Substitutions in a nanobody against a Campylobacterales transcriptional regulator

A tyrosine projects from a helix of the target, offering both an aromatic ring and a polar tip, with an aspartate about one turn away. It belongs to a predicted transcriptional regulator from Campylobacterales, at a site that mixes nonpolar side chains with charges of both signs. All structures and binding effects described here were computed, not measured, and may be mistaken.

Target sequence: MYKIENEAFVCPMEVTLHILNDKWKMFIVYALLDGPRRFKDICEKFPKITQKTISQKLKELEAAHMVNRVVYPQVPPKVEYSLSETGKRIEPMVKAMFDFGVFYAETYGCVE

Starting nanobody: QVQLVETGGGLVQPGGSLRLSCTASGFKFWMYEMRWVRQAPGKGLEWLSGISQTERKKTYADSVKGRFTISRDNAKNTLYLQMNSLQPDDTAVYFCAAEESFGFLLGGGGRDIEYWGQGTQVTVSS

Predicted starting complex, target first:
């Protein structure tokens, strides 16, 4: 979290928004709710963004203590990501966001 | 370990009804759009019905519309298919499937199935 001396948060919700500051981080967390995934399997879920971008988002999530990265020393190396114990605590929020999005779209959407 | 287990198949007379259940374990059932698919003897797979994560959107193939009803109970991790007015050409193995759809499939997802059930036999004959 840290460039702390330059980042002050008045409301605790701002901490959460800082950690998950773009939709791709939210979607990666969503993909990991079911358990560990290999890096390549995460990339396959996001064909519209580059592996470099996904790797950068995962590094940011790891630095924020949201995900764990495990490298298995084999040929080729297996890289696996999972939600940390801290990261797992976000599931109720993710579900609430999903449920509200569905409610809103069904209530005010023009199609679907 | 991910599992989708169908139950409720069997032999039924023409005009009869069956209710299929599909119980999920090993994954977050609430996250998935669910499908029913069948395979008649010597035929390819036929998509029958789909249901969104919250049960608010349901779709049906023309061949079963009005006769079949899809539903789900996320608290029980279970998908259902109520089949009424069954005819001999409904004889098939029925599969439930979990579609990987949200997130990166916004407006462009195919029918990519992440998990398949093992199937249950439905036979309609006198």
């Amino acid at each position: 979290m840290y460039k702390i001396e330059n980042e002050a948060f008045v409301c605790p919700m701002e901490v959460t928004l800082h950690i998950l500051n773009d939709k791709w981080k939210m979607f990666i967390v969503y993909a990991l709710l079911d358990g560990p995934r290999r890096f390549k399997d995460i990339c396959e879920k996001f064909p519209k963004i580059t592996q470099k971008t996904i790797s950068q988002k995962l590094k940011e999530l790891e630095a924020a203590h949201m995900v764990n990265r495990v490298v298995y020393p084999q040929v080729p190396p297996k890289v696996e990501y999972s939600l940390s114990e801290t990261g797992k605590r976000i599931e109720p929020m993710v579900k609430a966001m999903f449920d509200f999005g569905v409610f809103y779209a069904e209530t005010y959407g023009c199609v679907e | 370990q991910v599992q989708l287990v169908e139950t409720g198949g069997g032999l039924v007379q023409p005009g009869g009804s069956l209710r299929l259940s599909c119980t999920a374990s090993g994954f977050k059932f609430w996250m998935y759009e669910m499908r029913w698919v069948r395979q008649a003897p010597g035929k390819g797979l036929e998509w029958l019905s789909g249901i969104s994560q919250t049960e608010r959107k349901k779709t049906y193939a023309d061949s079963v519309k009005g006769r079949f009803t899809i539903s789900r109970d996320n608290a029980k991790n279970t998908l259902y298919l109520q089949m009424n007015s069954l005819q001999p050409d409904d004889t098939a193995v029925y599969f439930c499937a979990a579609e990987e759809s949200f997130g990166f499939l916004l407006g462009g997802g195919g029918r990519d199935i992440e998990y398949w059930g093992q199937g249950t036999q439905v036979t309609v004959s006198s």

In the starting model, the binder's first binding loop, CDR1, laid Trp30 against target Tyr30, Leu33, Lys95 and Phe98, while binder Lys28 and Tyr32 hydrogen-bonded to target Asp34. CDR2 met the target helix bearing Phe98, Val102 and Glu106. CDR3 touched target Phe27 and Tyr30 and paired glutamates with target Arg37 and Lys45. Each variant was made from, and compared with, the best nanobody so far, called the template.

With p.Trp30Tyr and p.Arg56Asn, the design scored far below the starting template. It could not be placed reliably on the target, so its new contacts were unknown. Binder Trp30 had covered a largely nonpolar patch and hydrogen-bonded to target Glu91, while Arg56 had formed a salt bridge with target Glu106. The smaller ring may have covered that patch poorly, though the substitutions were not tested separately.

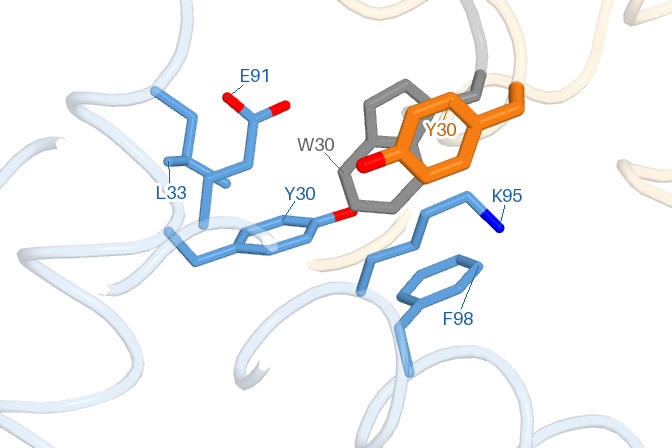
The p.Trp30Tyr substitution, with the old side chain gray, the new one orange, and target Tyr30, Leu33, Glu91, Lys95 and Phe98 blue. Here and below, any dashes link polar atoms that lie close in one sampled model; only those that persist from model to model count as bonds in the text.

The combination p.Phe102Ile, p.Gly103Arg and p.Phe104Met left computed binding about the same. Isoleucine kept the old ring's contact with target Tyr30 and also reached Ala31 and Lys45, suggesting that this position did not require an aromatic. The arginine only grazed target Lys45, and binder position 104 made no lasting contact in either form.

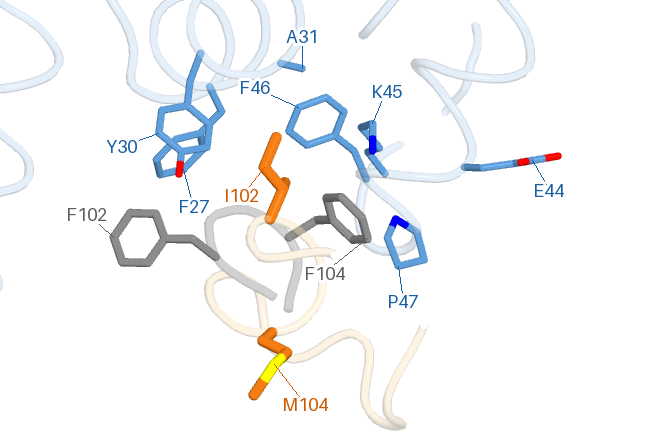
The p.Phe102Ile and p.Phe104Met substitutions, with target residues including Tyr30, Ala31 and Lys45.

A variant carrying p.Met31Arg, p.Arg56Lys and p.Arg111Lys was predicted to bind better and became the template. Methionine had rested on target Tyr30 and Leu33. Arginine stayed against that tyrosine, hydrogen-bonded to its backbone and added a salt bridge to target Asp34, which plausibly outweighed repulsion from nearby target Arg37. Binder Lys56 preserved the pairing with target Glu106, and position 111 stayed off the interface. Binder Phe27 and Tyr115 also gained contacts with target Asp34, while binder Lys28 and Trp30 lost some packing, so no single change could claim the gain.

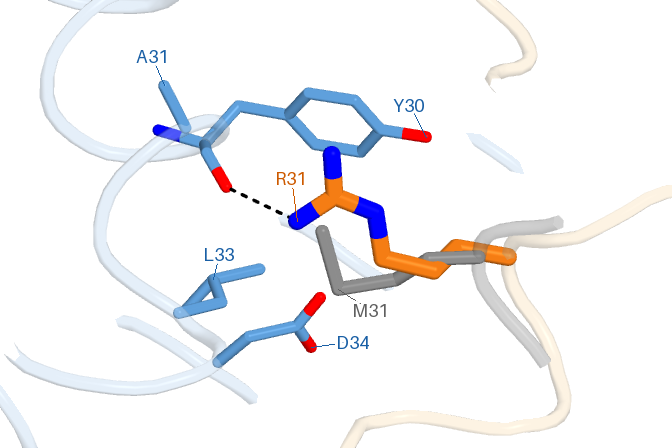
The p.Met31Arg substitution beside target Tyr30, Ala31, Leu33 and Asp34.

After p.Phe27Asn, p.Tyr32Glu, p.Phe102Trp and p.Gly108Trp, the modelled interaction got much weaker, and no dependable arrangement emerged. Binder Phe27 and Tyr32 had both lain against target Asp34, which a glutamate might repel. The bulky tryptophans could also have crowded CDR3, particularly where a glycine had sat close to target Pro47.

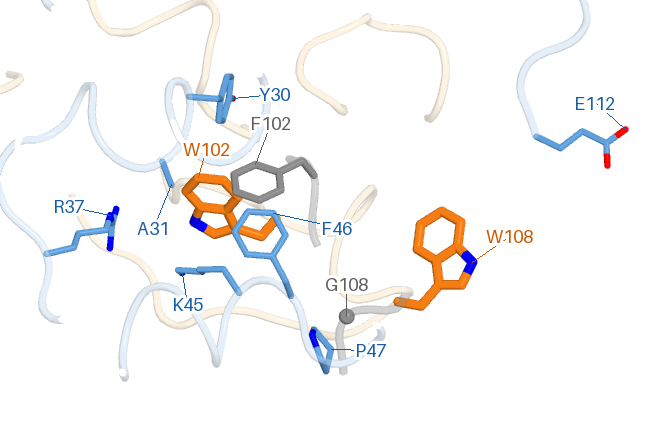
The p.Phe102Trp and p.Gly108Trp substitutions, with target residues including Tyr30, Lys45, Phe46 and Pro47.

Pairing p.Phe27Arg with p.Leu106Met sent computed binding sharply down. Binder Phe27 had touched target Asp34, and Leu106 had nestled among target Trp24, Phe27 and Phe46. An arginine near an aspartate and a methionine among rings both look reasonable on paper. With the new complex too uncertain to read, the contacts did not explain the drop.

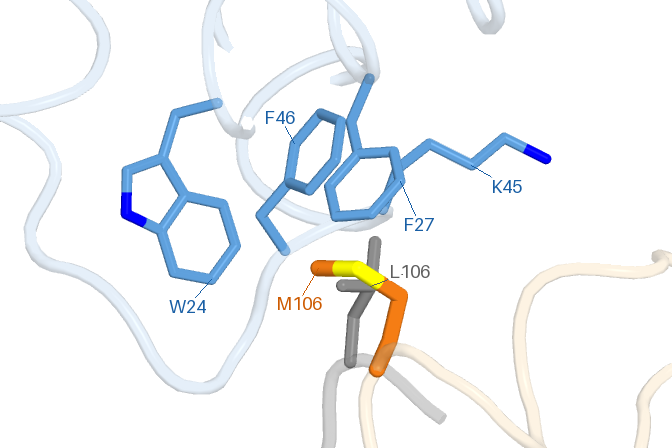
The p.Leu106Met substitution near target Trp24, Phe27, Lys45 and Phe46.

The variant with p.Glu33Ala and p.Gly108Pro ranked lower. Binder position 33 had no stable contact before or after, and the proline lost only a glancing touch on target Pro47. Such small differences explained little. An altered loop shape was one possibility, since proline restricts a backbone that glycine leaves flexible.

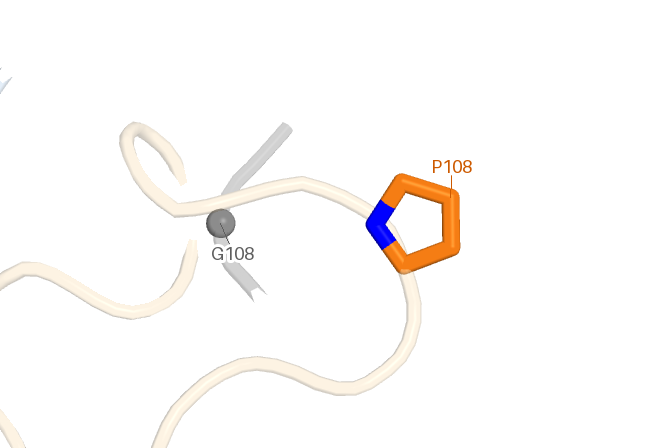
The p.Gly108Pro substitution, with the old binder laid onto the new pose and no target residue near enough to draw.

Together, p.Thr54Ser, p.Glu99Thr and p.Phe102Leu scored about level with the template and were not kept. Serine hydrogen-bonded to target Glu106, which threonine had only brushed, and binder position 99 remained out of contact. Leucine kept target Tyr30 but exchanged Ala31, Lys45 and Phe46 for target Phe27. Binder Arg31 also lost its hydrogen bond to the target backbone, so gains and losses may have cancelled.

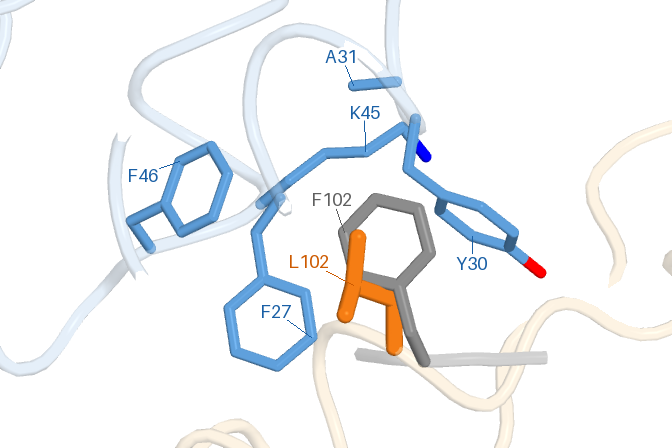
The p.Phe102Leu substitution among target Phe27, Tyr30, Ala31, Lys45 and Phe46.

Introducing p.Phe27Tyr, p.Phe102Tyr and p.Tyr115Ala weakened the modelled interaction. The new tyrosines largely reproduced the old packing, although binder position 102 no longer reached target Phe46. Alanine gave up the hydrogen bond from binder Tyr115 to target Asp34, along with the whole ring. The missing bulk or the added hydroxyls elsewhere could have been responsible.

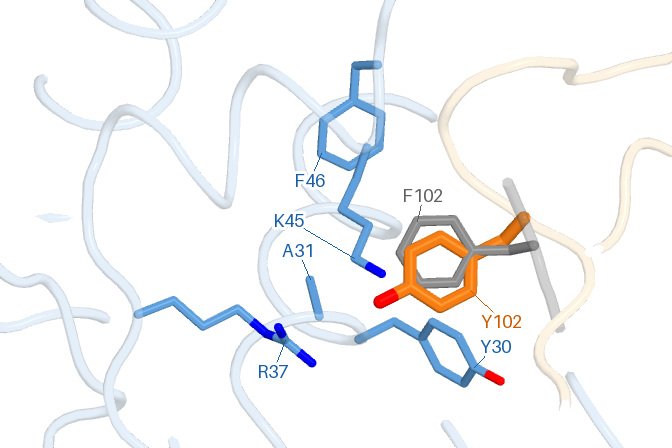
The p.Phe102Tyr substitution with target Tyr30, Ala31, Arg37, Lys45 and Phe46.

A design combining p.Trp30Asp, p.Arg31Val, p.Lys56Asn and p.Leu106Glu was predicted to bind far worse, and its placement was unresolved. Acids replaced the side chains that had covered target Leu33 and Phe98 on one side and target Trp24, Phe27 and Phe46 on the other. The positive partners of target Asp34 and Glu106 went too. Burying charge against nonpolar surface is costly and probably contributed.

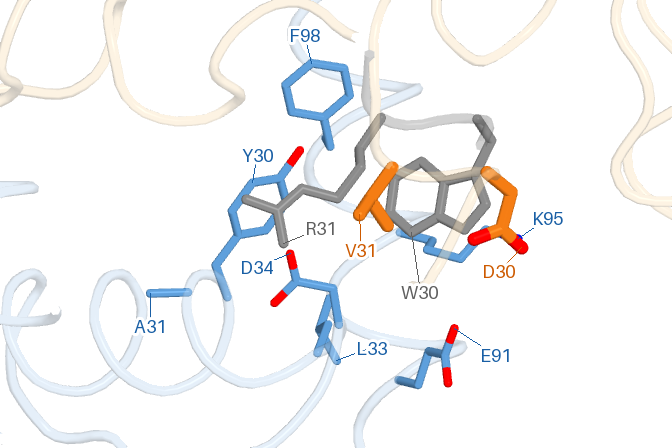
The p.Arg31Val and p.Trp30Asp substitutions, with target residues including Tyr30, Leu33, Asp34 and Phe98.

With p.Arg31Ser, p.Phe102Gly, p.Gly107Ile and p.Glu114Asp, computed binding went down steeply, leaving no trustworthy view of the contacts. Glycine removed the side chain that had lain against target Tyr30, Ala31, Lys45 and Phe46. Serine could not form a salt bridge with target Asp34, and aspartate shortened the reach toward target Arg37 and Lys45. Trimming so much at once may have left the surfaces poorly matched.

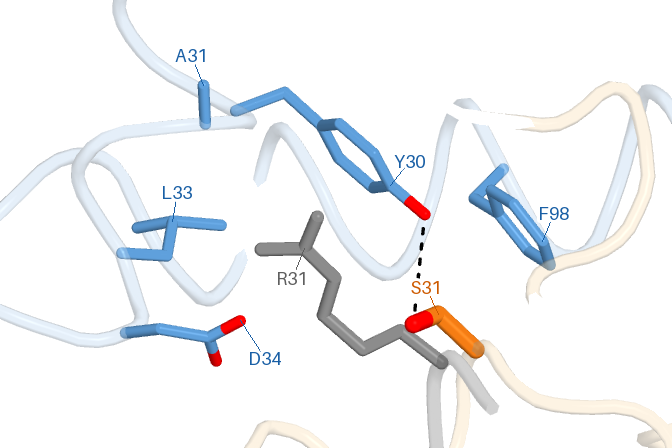
The p.Arg31Ser substitution near target Tyr30, Ala31, Leu33, Asp34 and Phe98.

The set p.Arg31Phe, p.Gln53Met and p.Leu106Ile ranked far lower and gave no convincing complex. A rigid, nonpolar ring may have fitted badly where arginine had bonded to target Asp34 and the Tyr30 backbone. Isoleucine branches nearer the backbone than leucine and might have met target Trp24, Phe27 and Phe46 differently. The effect of replacing the glutamine beside target Phe98 could not be separated from these.

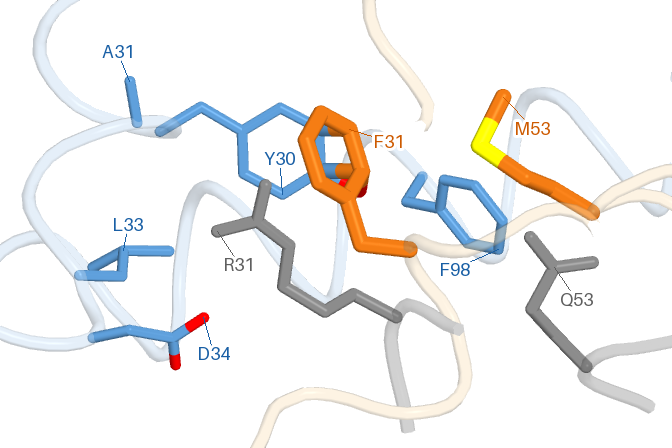
The p.Arg31Phe and p.Gln53Met substitutions, with target residues including Tyr30, Asp34 and Phe98.

Making p.Arg31Gln, p.Tyr32Asn and p.Lys56Asn left the modelled interaction essentially unchanged, and the template stayed. Glutamine lost the salt bridge to target Asp34 but hydrogen-bonded with target Tyr30 and touched Leu33. Binder Asn32 let go of target Asp34, while Asn56 lay against target Val102 and Glu106 without a charge pair. Binder Glu114 lost its salt bridges as well. Added packing, including binder Trp30 against target Tyr30 and Val94, may have compensated; exposed salt bridges often contribute little because water competes for them.

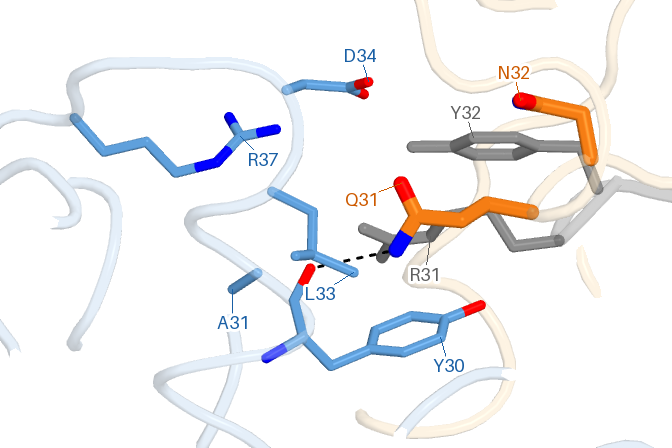
The p.Arg31Gln and p.Tyr32Asn substitutions beside target Tyr30, Ala31, Leu33, Asp34 and Arg37.

The variant bearing p.Lys28Tyr, p.Trp30Ile and p.Arg31Lys scored far below the template, with no reliable binding geometry. Tyrosine removed the charge that had paired with target Glu91, whereas binder position 31 stayed positive. Isoleucine offered much less surface than tryptophan to target Leu33, Lys95 and Phe98. As with the earlier tyrosine at binder position 30, loss of the large ring was a likely but unproven cause.

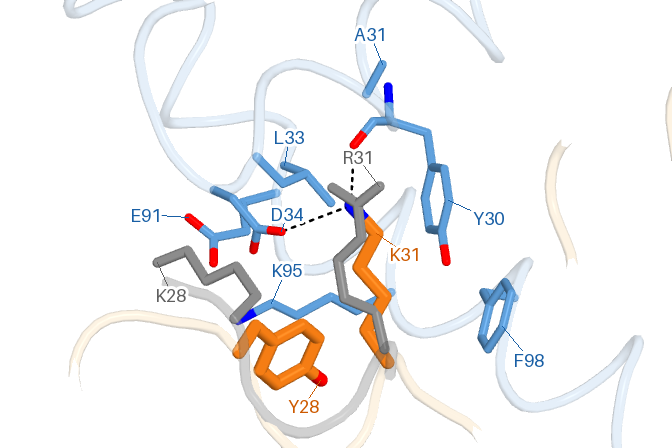
The p.Arg31Lys and p.Lys28Tyr substitutions, with target residues including Tyr30, Leu33, Asp34 and Glu91.

Under p.Lys28Ser, p.Tyr32Phe, p.Leu106Glu and p.Gly109Val, computed binding went down. Serine replaced the salt bridge to target Glu91 with a hydrogen bond, and phenylalanine lost the tyrosine's hydrogen bond to target Asp34. Glutamate left the target's aromatic cluster to pair with its Lys23, while valine skimmed target Glu44 and Lys45. Binder Glu100 and Glu114 also lost charge pairing. The new polar contacts apparently did not repay these losses.

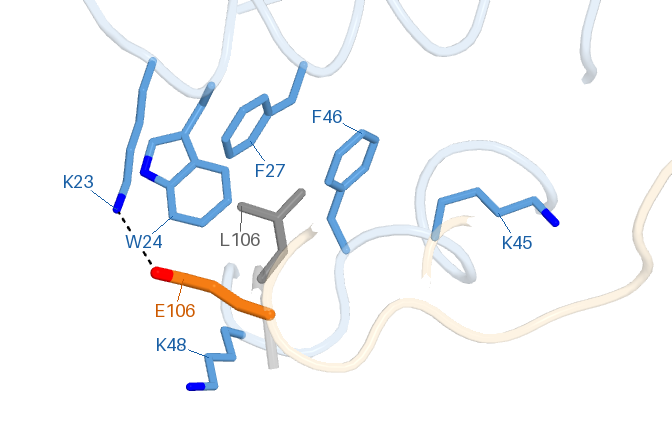
The p.Leu106Glu substitution, with target residues including Lys23, Trp24, Phe27 and Phe46.

The pair p.Gln53Phe and p.Phe102Leu made the modelled interaction stronger, and both were carried forward. Glutamine had touched only target Phe98, whereas phenylalanine covered Val102 too, a natural match for this nonpolar stretch of helix. Leucine retained target Tyr30, Ala31 and Lys45 but not Phe46. At target Glu106, a hydrogen bond from binder Thr54 appeared as the Lys56 salt bridge disappeared. Since the same leucine had occurred in a neutral variant, the new ring seemed the likelier contributor, though it was never tested alone.

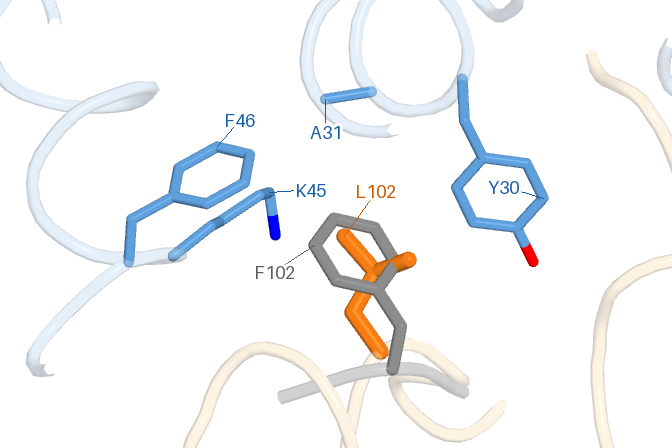
The p.Phe102Leu substitution beside target Tyr30, Ala31, Lys45 and Phe46.

On this template, p.Leu105Arg with p.Tyr115Glu was predicted to bind worse. Leucine had leaned on target Phe27 and tyrosine had hydrogen-bonded to target Asp34, but neither charged replacement found a stable partner. Binder Glu114 also parted from target Arg37. Like charges may have been unwelcome, given the target's lysines around CDR3 and its aspartate near binder position 115.

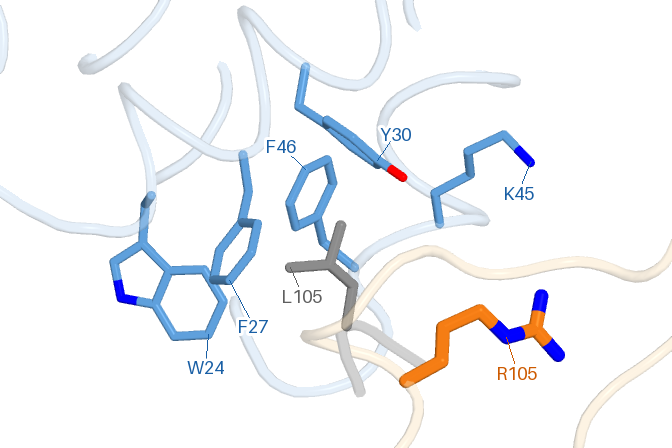
The p.Leu105Arg substitution with target Trp24, Phe27, Tyr30, Lys45 and Phe46.

The variant with p.Arg31Lys, p.Phe104Pro, p.Leu105Tyr and p.Tyr115Phe ranked higher and became the template. Lysine kept the bonds to target Asp34 and the Tyr30 backbone without arginine's close approach to target Arg37. Binder position 105 moved from target Phe27 to Lys23, making a backbone hydrogen bond there, and binder Leu102 left target Tyr30. The proline lightly touched target Lys48, whose backbone now bonded to that of binder Gly107. Phenylalanine at binder position 115 lost the hydrogen bond to target Asp34, which was evidently dispensable here. Reduced repulsion and a reseated CDR3 were both plausible reasons for the gain.

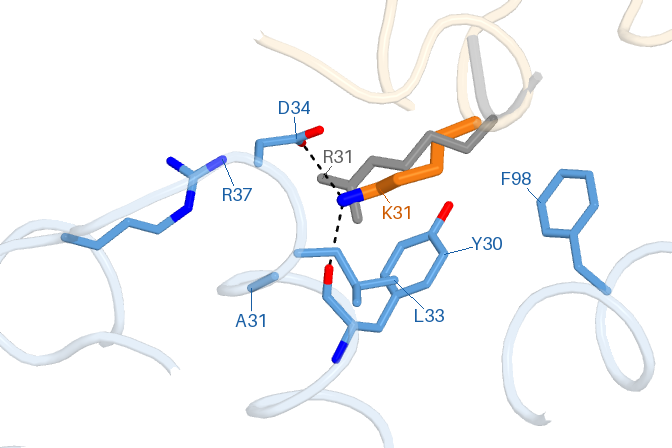
The p.Arg31Lys substitution, with target residues including Tyr30, Asp34 and Arg37.

That design was the best overall and was predicted to bind far better than the start. It carried p.Met31Lys, p.Gln53Phe, p.Arg56Lys, p.Phe102Leu, p.Phe104Pro, p.Leu105Tyr, p.Arg111Lys and p.Tyr115Phe.

Final nanobody: QVQLVETGGGLVQPGGSLRLSCTASGFKFWKYEMRWVRQAPGKGLEWLSGISFTEKKKTYADSVKGRFTISRDNAKNTLYLQMNSLQPDDTAVYFCAAEESLGPYLGGGGKDIEFWGQGTQVTVSS

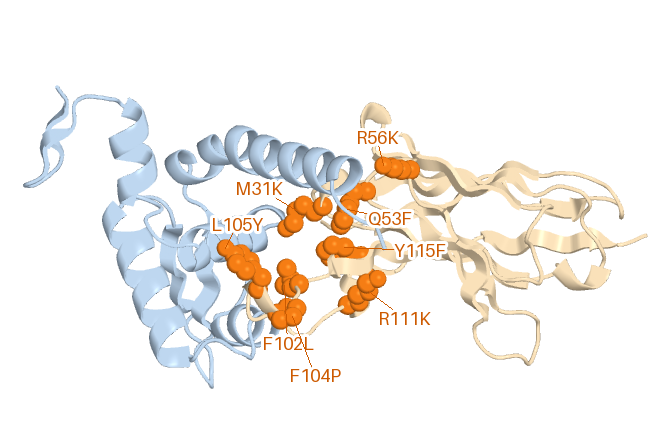
The whole final complex, with the target pale blue, the binder pale orange and side chains that differ from the start as orange spheres.

Because substitutions came in groups, the preferences at each position remained inferences. In CDR1, the predictions favored tryptophan at binder position 30, spread across target Tyr30, Leu33, Val94, Lys95 and Phe98; every variant lacking it ranked far lower. Beside it they favored a long hydrogen-bond donor at 31, lysine in the best design, with lysine at 28 for target Glu91 and aromatic residues at 27 and 32 around target Asp34. In CDR2, they favored phenylalanine at 53 against target Phe98 and Val102, and a small hydroxyl side chain at 54 for target Glu106.

In CDR3, the predictions favored a medium-sized nonpolar residue at 102, leucine at 106 against target Phe27, and glutamates at 100 and 114 facing target Lys45 and Arg37. Binder Pro104, Tyr105 and Gly107 suited the region near target Lys23 and Lys48, and position 115 fared best with a ring. The changes to avoid, on this evidence, were shrinking binder Trp30, removing the rings at binder positions 27 or 115, replacing binder Gly108, and putting charges at binder positions 105 or 106, beside the target's aromatic cluster.